# Nanobody interface design against a bacterial DUF3303 protein

The target is a bacterial DUF3303 domain-containing protein.

Target sequence: MLMIWHMEHRHTGETCFSGDEAKKALWDQAIESAKENGVTVLQFLVNASAHRFFFVIEAPDYDSIEETFGRCKTLGELEITPVRNW

Starting nanobody (VHH), numbered sequentially along the chain: EVQLVESGGGVVQPGGSLRLSCAASGSLSDLVATAWYRQAPGKQRELVALITAIGKITSADSVKGRFTISRVNAKDTVYLQMNSLRPEDTALYYCYMLYFRRGSLEEYWGQGTLVTVSS

Computed backbone of the complex, before any changes:
């Protein structure tokens, strides 16, 4: 049974990794691992000037999201919120 | 503690080739990315080429078409094949590895291997 979640990542200008290809690879790895954890990225949107990522994802539970994206907490904050269609 | 051991540097004429290699001492898990950086005298350290654990490659514009980064999937070993070498490639070349271990990112740097391109 799949639920819909909103996930926001935020960092600061001081911790920004946009020029760090190695750290950007951690996000790429997380996104690539999503399918094998039962997680589907429905949308991925970026506000670069505000240092924010916005995801709409489909996942069976919180643990599957943490298995997929939890390591990205080393690069900033994650806020994971269950949501539903209007 | 992880140590990176580089080899393959040396003196070569312009137009020549060198192959750098780097191996991690010890067994490591959760490699995120590995790369070669270089630093010429009086300049800042710069990325030469990077390969991620999933195989995505990034190279500096100054070396595209001449340098090729690769890694051996079953080992924590990375190579840099350098062809068509130029005097401006003269630098100390550093191996770099980024791991996700024990809930944090861990960066490891080699001691550097000198590449000198001169006639």
């Amino acid at each position: 049974m799949l639920m819909i979640w909103h996930m926001e990542h935020r960092h600061t200008g001081e911790t920004c990794f946009s020029g760090d290809e190695a750290k950007k690879a951690l996000w790429d790895q997380a996104i690539e691992s999503a399918k094998e954890n039962g997680v589907t990225v429905l949308q991925f949107l970026v506000n670069a000037s505000a240092h924010r990522f916005f995801f709409v994802i489909e996942a069976p539970d919180y643990d599957s999201i943490e298995e997929t994206f939890g390591r990205c907490k080393t690069l900033g904050e994650l806020e994971i919120t269950p949501v539903r269609n209007w | 503690e992880v140590q990176l051991v580089e080899s393959g540097g040396g003196v070569v004429q312009p137009g020549g080739s060198l192959r750098l290699s780097c191996a991690a001492s010890g067994s490591l898990s959760d490699l995120v990315a590995t790369a070669w950086y270089r630093q010429a005298p009086g300049k800042q350290r710069e990325l030469v080429a990077l390969i991620t654990a999933i195989g995505k490659i990034t190279s500096a514009d100054s070396v595209k078409g001449r340098f090729t980064i690769s890694r051996v999937n079953a080992k924590d070993t990375v190579y840099l094949q350098m062809n068509s070498l130029r005097p401006e490639d003269t630098a100390l070349y550093y191996c770099y590895m980024l791991y996700f271990r024990r809930g944090s990112l861990e960066e490891y740097w080699g001691q550097g291997t000198l590449v000198t391109v001169s006639s």

All structures and binding effects described here come from computation rather than measurement.

## Contacts along the target helices

The first design combines the binder replacements L50->Y in CDR2 and L98->F in CDR3. L50 rests against target E21 and A22, and L98 against target A22 and K23. The variant is predicted to lose much of the affinity of its parent, the best design so far and here the starting sequence. No reliable complex emerges, possibly because the space around target A22 cannot hold larger aromatic rings. Neither replacement is kept.

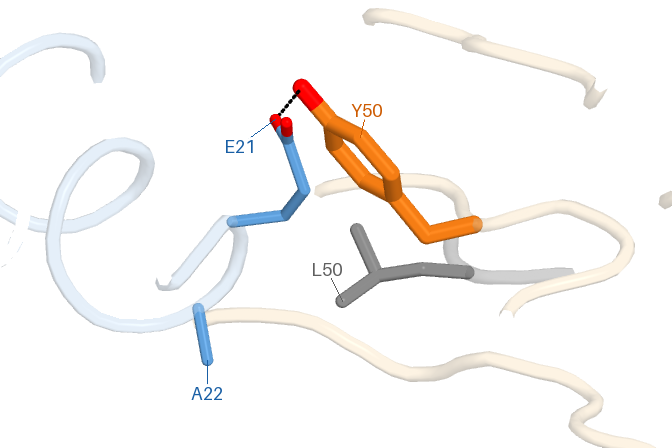
L50->Y, with the old side chain in gray, the new one in orange, and target E21 and A22 in blue. The close-ups each come from a single predicted structure, whose polar contacts are dashed; some don't hold up in repeat predictions, and the text doesn't count them.

D30->N and F100->G alter a CDR1 aspartate that grazes target R71 and a CDR3 ring that lies against target R71 and T74. According to the prediction, this variant binds worse than the parent, which stays. Its placement on the target is uncertain. Loss of the ring's packing surface is a plausible cause, although removing a negative charge near the arginine may also matter.

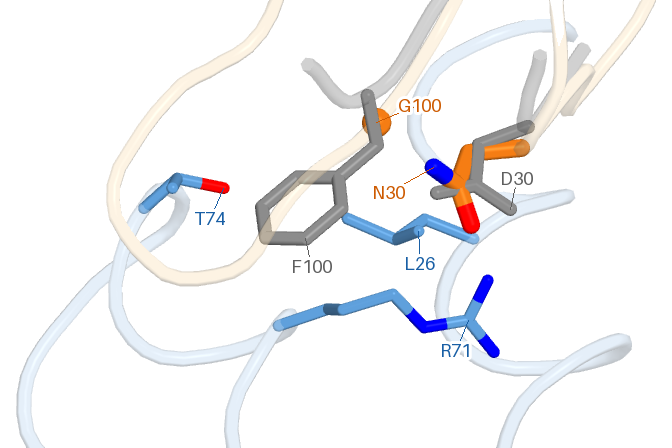
F100->G and D30->N, with target L26, R71 and T74.

The next design carries V32->I and Y96->M. V32 contacts target A25, L26 and Q29, while Y96 sits against target A22. In the model, the variant performs on par with the parent and is not adopted. I32 retains target A25 and L26, and M96 only brushes target A22. Binder D30 gains a salt bridge to target R71, while binder L31 loses its backbone hydrogen bond to target Q29, so gains and losses may cancel.

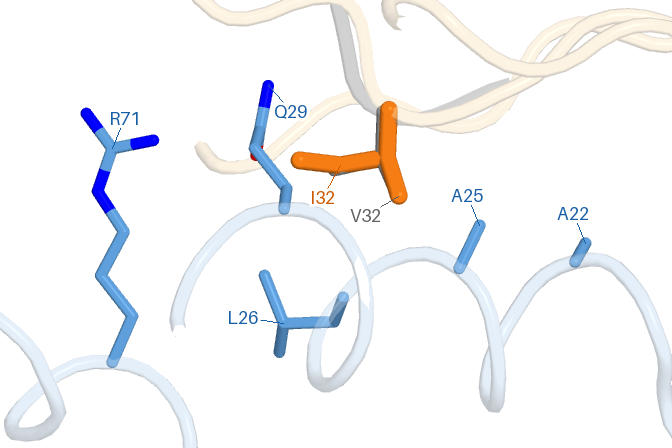
V32->I, with target A25, L26 and Q29 among the residues drawn.

S104->Y and L105->M change neighbors in CDR3. S104 lightly touches target T74, whereas L105 nestles among target K23, L26, T74 and L75. The predicted result is a worse binder, and the parent stands. Y104 finds no lasting contact, M105 loses target T74, and binder L98 loses target K23. Flexible methionine may fill this site less well than branched leucine.

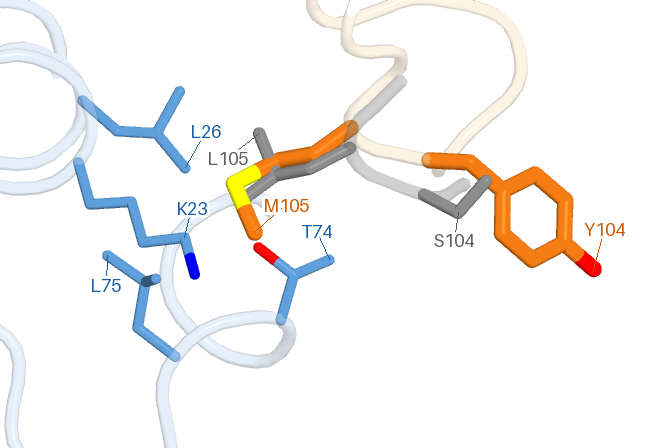
L105->M and S104->Y, with target K23, L26, T74 and L75.

T52->P and Y96->H replace residues that rest on target A25 and A22, respectively. The variant is expected to lose affinity and is set aside. Both new side chains make only glancing contact. Binder E107 gains a salt bridge to target K23, but binder L31, K56 and T58 lose their respective interactions with target Q29, D28 and E21. These scattered losses suggest a shift in how the binder sits on the helix.

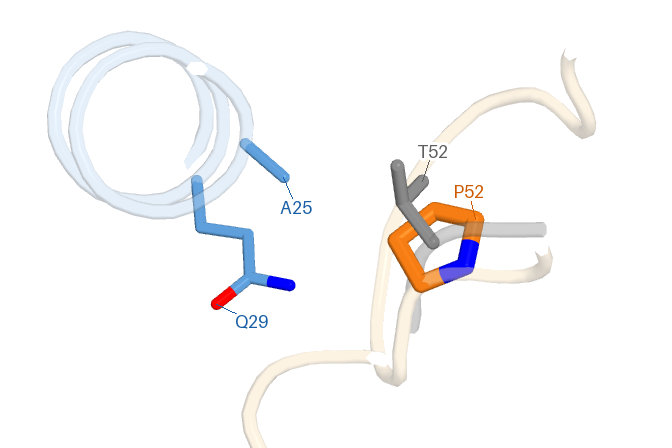
T52->P, with target A25 and Q29.

## CDR3 and the surface around target R71 and T74

T58->V changes a CDR2 residue lying against target E21, and F100->Y changes the ring on target R71 and T74. According to the prediction, the variant binds better than the parent, and it becomes the new parent. Both residues keep the same partners, so the contacts do not explain the gain. Valine preserves threonine's branched shape and tyrosine adds a hydroxyl beside polar target residues, but neither can be credited alone.

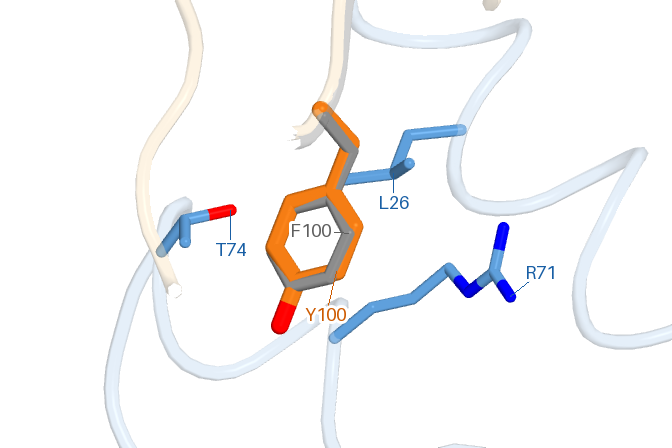
F100->Y, with target L26, R71 and T74.

On this background, G103->N is paired with L105->F. G103 skims target T74, and L105 fits against target L26, T74 and L75. The modelled variant performs far worse than the parent and is dropped. It has no well-defined binding mode. A rigid ring may be too bulky for the leucine site, or asparagine may disturb the loop's shape.

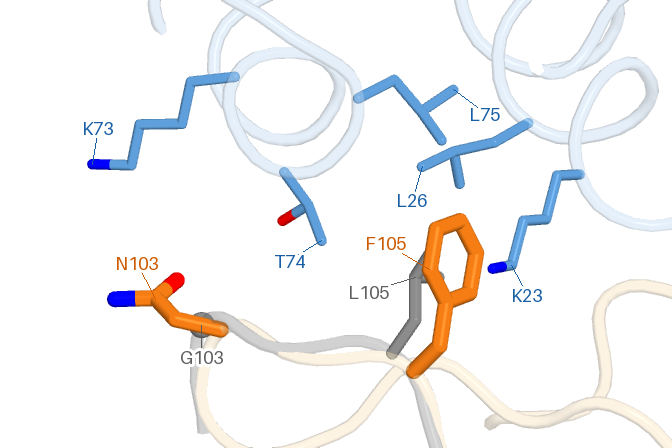
L105->F and G103->N, with target residues including L26, T74 and L75.

I54->L and L105->Q alter a CDR2 contact with target D28, Q29 and E32, and the same CDR3 leucine on target L26, T74 and L75. The calculation gives a worse binder, leaving the parent unchanged. L54 keeps its partners, and Q105 hydrogen bonds to target K23 and T74 but loses target L75. Binder Y100 trades target T74 for L26, and the salt bridge of binder K56 moves from target D28 to E21. The new hydrogen bonds may not repay the cost of taking an amide out of water.

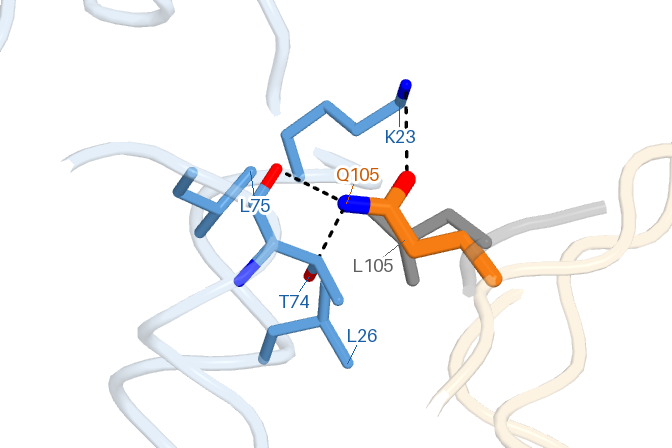
L105->Q, with target K23, L26, T74 and L75.

A53->G and Y100->D replace an alanine in marginal contact with target Q29 and the tyrosine on target R71 and T74. The variant is predicted to lose a great deal of affinity and is not retained. It cannot be placed reliably on the target. Although aspartate could pair with arginine, charge seems a poor substitute for a broad ring here; glycine may also loosen CDR2.

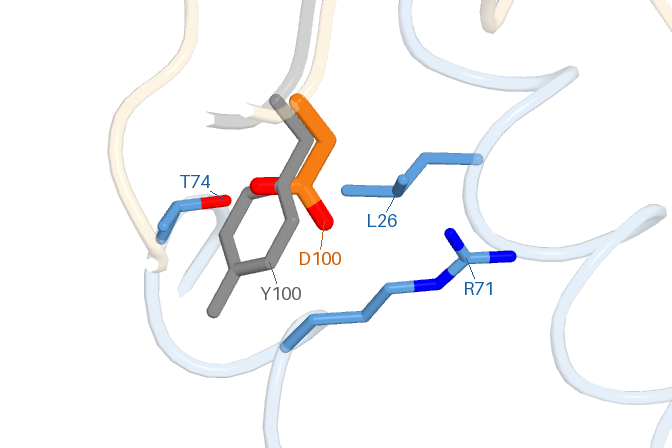
Y100->D, with target L26, R71 and T74.

Y100->Q and L105->T together change the residues covering target L26, R71, T74 and L75. According to the prediction, this variant binds far worse, so the parent remains. No dependable bound structure is obtained. Both side chains become smaller and more polar, which probably strips away much of the packing that holds CDR3 on the target.

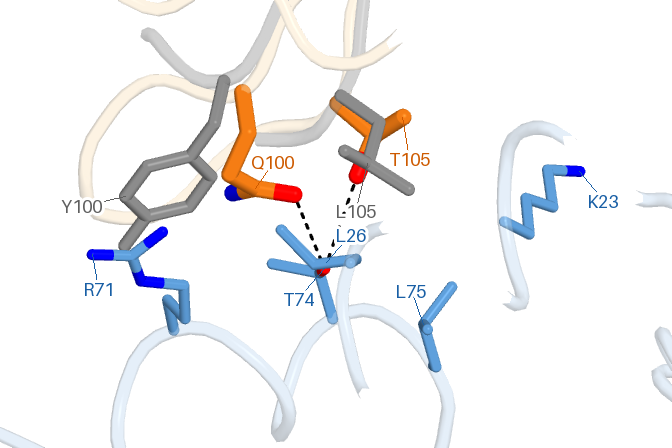
Y100->Q and L105->T, with target K23, L26, R71, T74 and L75.

## CDR1, CDR2 and the interface periphery

V32->I returns, now with G103->D. In the parent, V32 meets target A25 and L26, and G103 just reaches target T74. The variant performs on par with the parent in the model and is not carried forward. I32 adds packing and a backbone hydrogen bond with target Q29, D103 stays peripheral, and binder L105 exchanges target L26 for K23. Both designs containing I32 suggest that the extra carbon is tolerated without clear benefit.

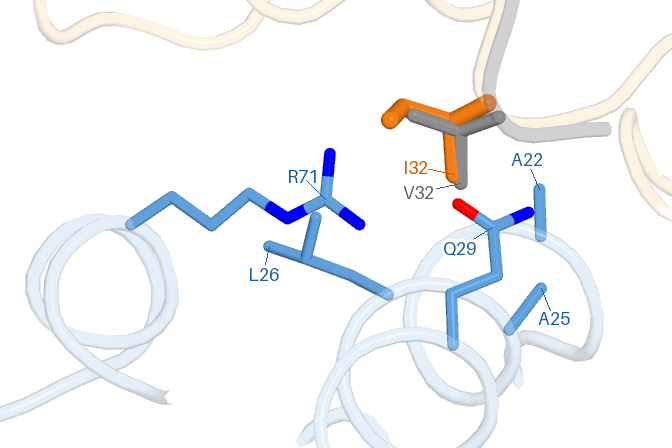
V32->I, with nearby target residues including A25, L26 and Q29.

T34->M in CDR1 and Y99->Q in CDR3 affect residues with no persistent target contact. The predicted outcome is a better binder, and both replacements enter the parent. Neither new residue engages the target steadily, so direct contacts offer no explanation. An effect on the binder's own packing or loop shape is possible.

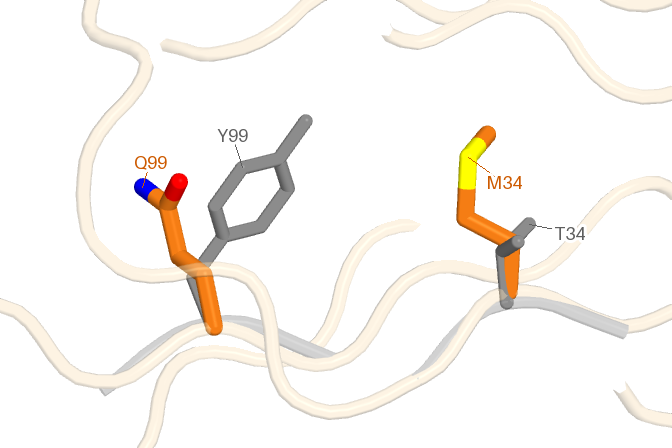
T34->M and Y99->Q, with no target residue close enough to be drawn.

L31->T and V32->T change adjacent CDR1 residues. L31 makes a backbone hydrogen bond to target Q29, and V32 lies on target A25 and L26. The variant is expected to lose affinity and is discarded. T32 keeps that packing and hydrogen bonds to target Q29, while T31 loses its bond and only grazes that residue. Either this loss or a hydroxyl beside the nonpolar target A25 and L26 could be responsible.

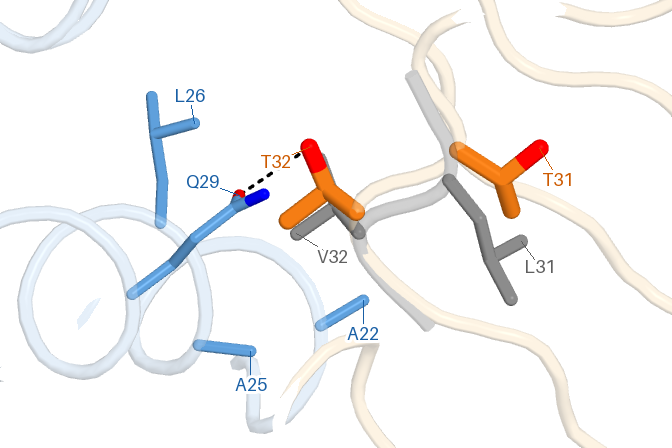
V32->T and L31->T, with target A22, A25, L26 and Q29.

T52->S and S104->A trim a residue resting on target A25 and another at the edge of target T74. According to the prediction, the variant binds better than the parent and takes its place. S52 and A104 touch those partners only lightly, while binder I54 gains packing against target Q29. A smaller residue at position 52 may let CDR2 settle against the helix, although A104 could also contribute.

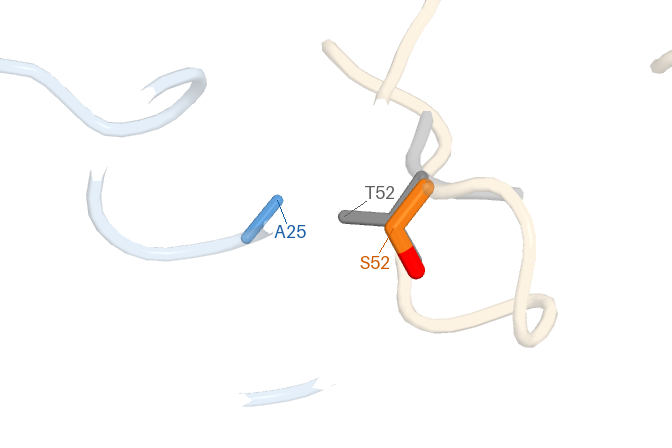
T52->S, with target A25.

L31->Y and I54->V replace the leucine whose backbone bonds to target Q29 and the isoleucine spanning target D28, Q29 and E32. The modelled variant performs worse than the parent and is not kept. Y31 preserves the backbone bond, but V54 no longer reaches target D28, and binder D30 loses the salt bridge to target R71 that the parent now has. Valine may be too short, or tyrosine may displace its CDR1 neighbor.

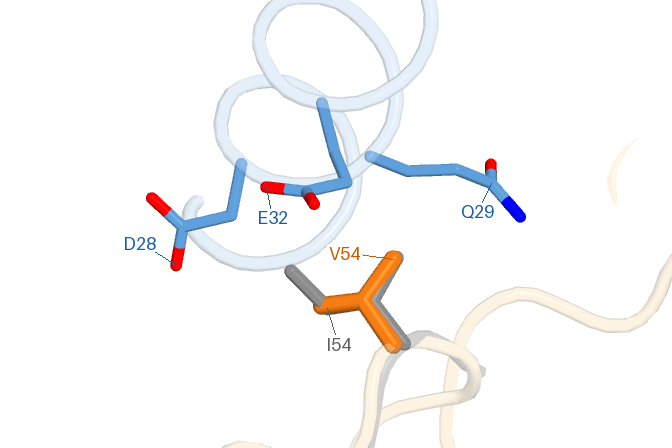
I54->V, with target D28, Q29 and E32.

## The cluster around target A22

L50->Y and Y96->W enlarge residues that both contact target A22, with L50 also meeting target E21. The prediction is a far worse binder, and the parent is retained. No trustworthy complex forms in the model. Both designs containing Y50 fare this way, which fits crowding around the small target alanine, but each also enlarges a second residue there.

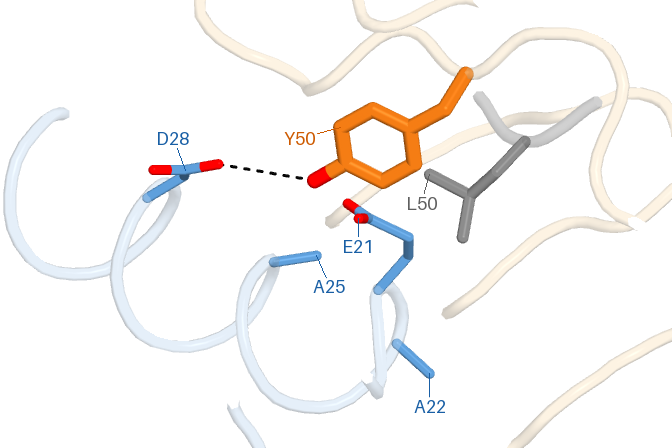
L50->Y, with target E21, A22, A25 and D28.

L98->D and Y100->F change the leucine on target A22 and K23 and restore the original ring at target R71 and T74. The variant is predicted to lose much of its affinity and is not adopted. Its bound position is unresolved. Since F100 supports a defined complex in the starting design, D98 is the likelier cause, perhaps because it buries a charge against target A22.

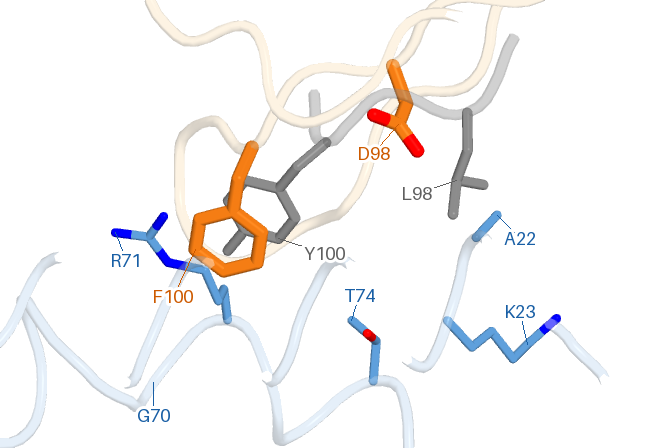
Y100->F and L98->D, with target residues including A22, K23, R71 and T74.

## The whole interface

The best design carries T34->M, T52->S, T58->V, Y99->Q, F100->Y and S104->A. It is predicted to bind far better than the starting nanobody, and its interface is modelled with confidence.

Best design: EVQLVESGGGVVQPGGSLRLSCAASGSLSDLVAMAWYRQAPGKQRELVALISAIGKIVSADSVKGRFTISRVNAKDTVYLQMNSLRPEDTALYYCYMLQYRRGALEEYWGQGTLVTVSS

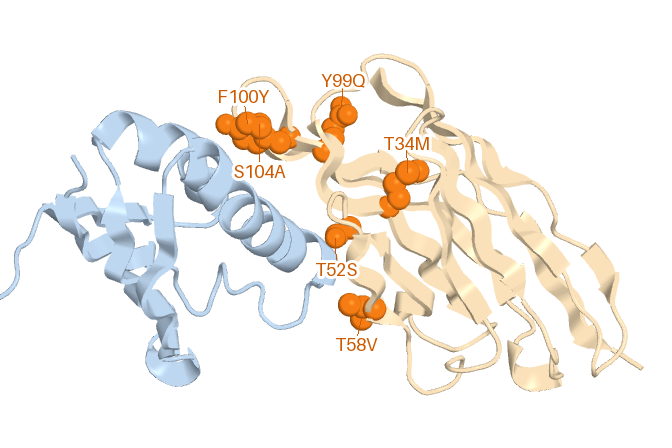
The whole complex, with the target in pale blue, the binder in pale orange, and side chains that differ from the start as orange spheres.

The predictions favor a binder that lays closely fitted, largely nonpolar side chains against the target's helices. Because replacements come in pairs, preferences at single positions remain inferences. In CDR3, the models favor an aromatic residue at position 100 against target R71 and T74, and leucine at 105 against target L26, T74 and L75. Binder A33, L50, Y96 and L98 surround target A22, while binder V58 and framework L47 meet target E21. Valine or isoleucine at binder position 32 suits target A25 and L26, and isoleucine at 54 spans target D28, Q29 and E32.

Polar interactions complete the modelled interface. Binder D30 and K56 form salt bridges with target R71 and D28, respectively, and the backbone of binder L31 bonds to target Q29.

The predictions disfavor added bulk or charge around target A22, loss of the ring at binder position 100, and every tested substitute for binder L105, even one that adds hydrogen bonds. They favor keeping this core while making conservative replacements, such as serine at 52 with alanine at 104, and varying loop residues that have no steady contact with the target.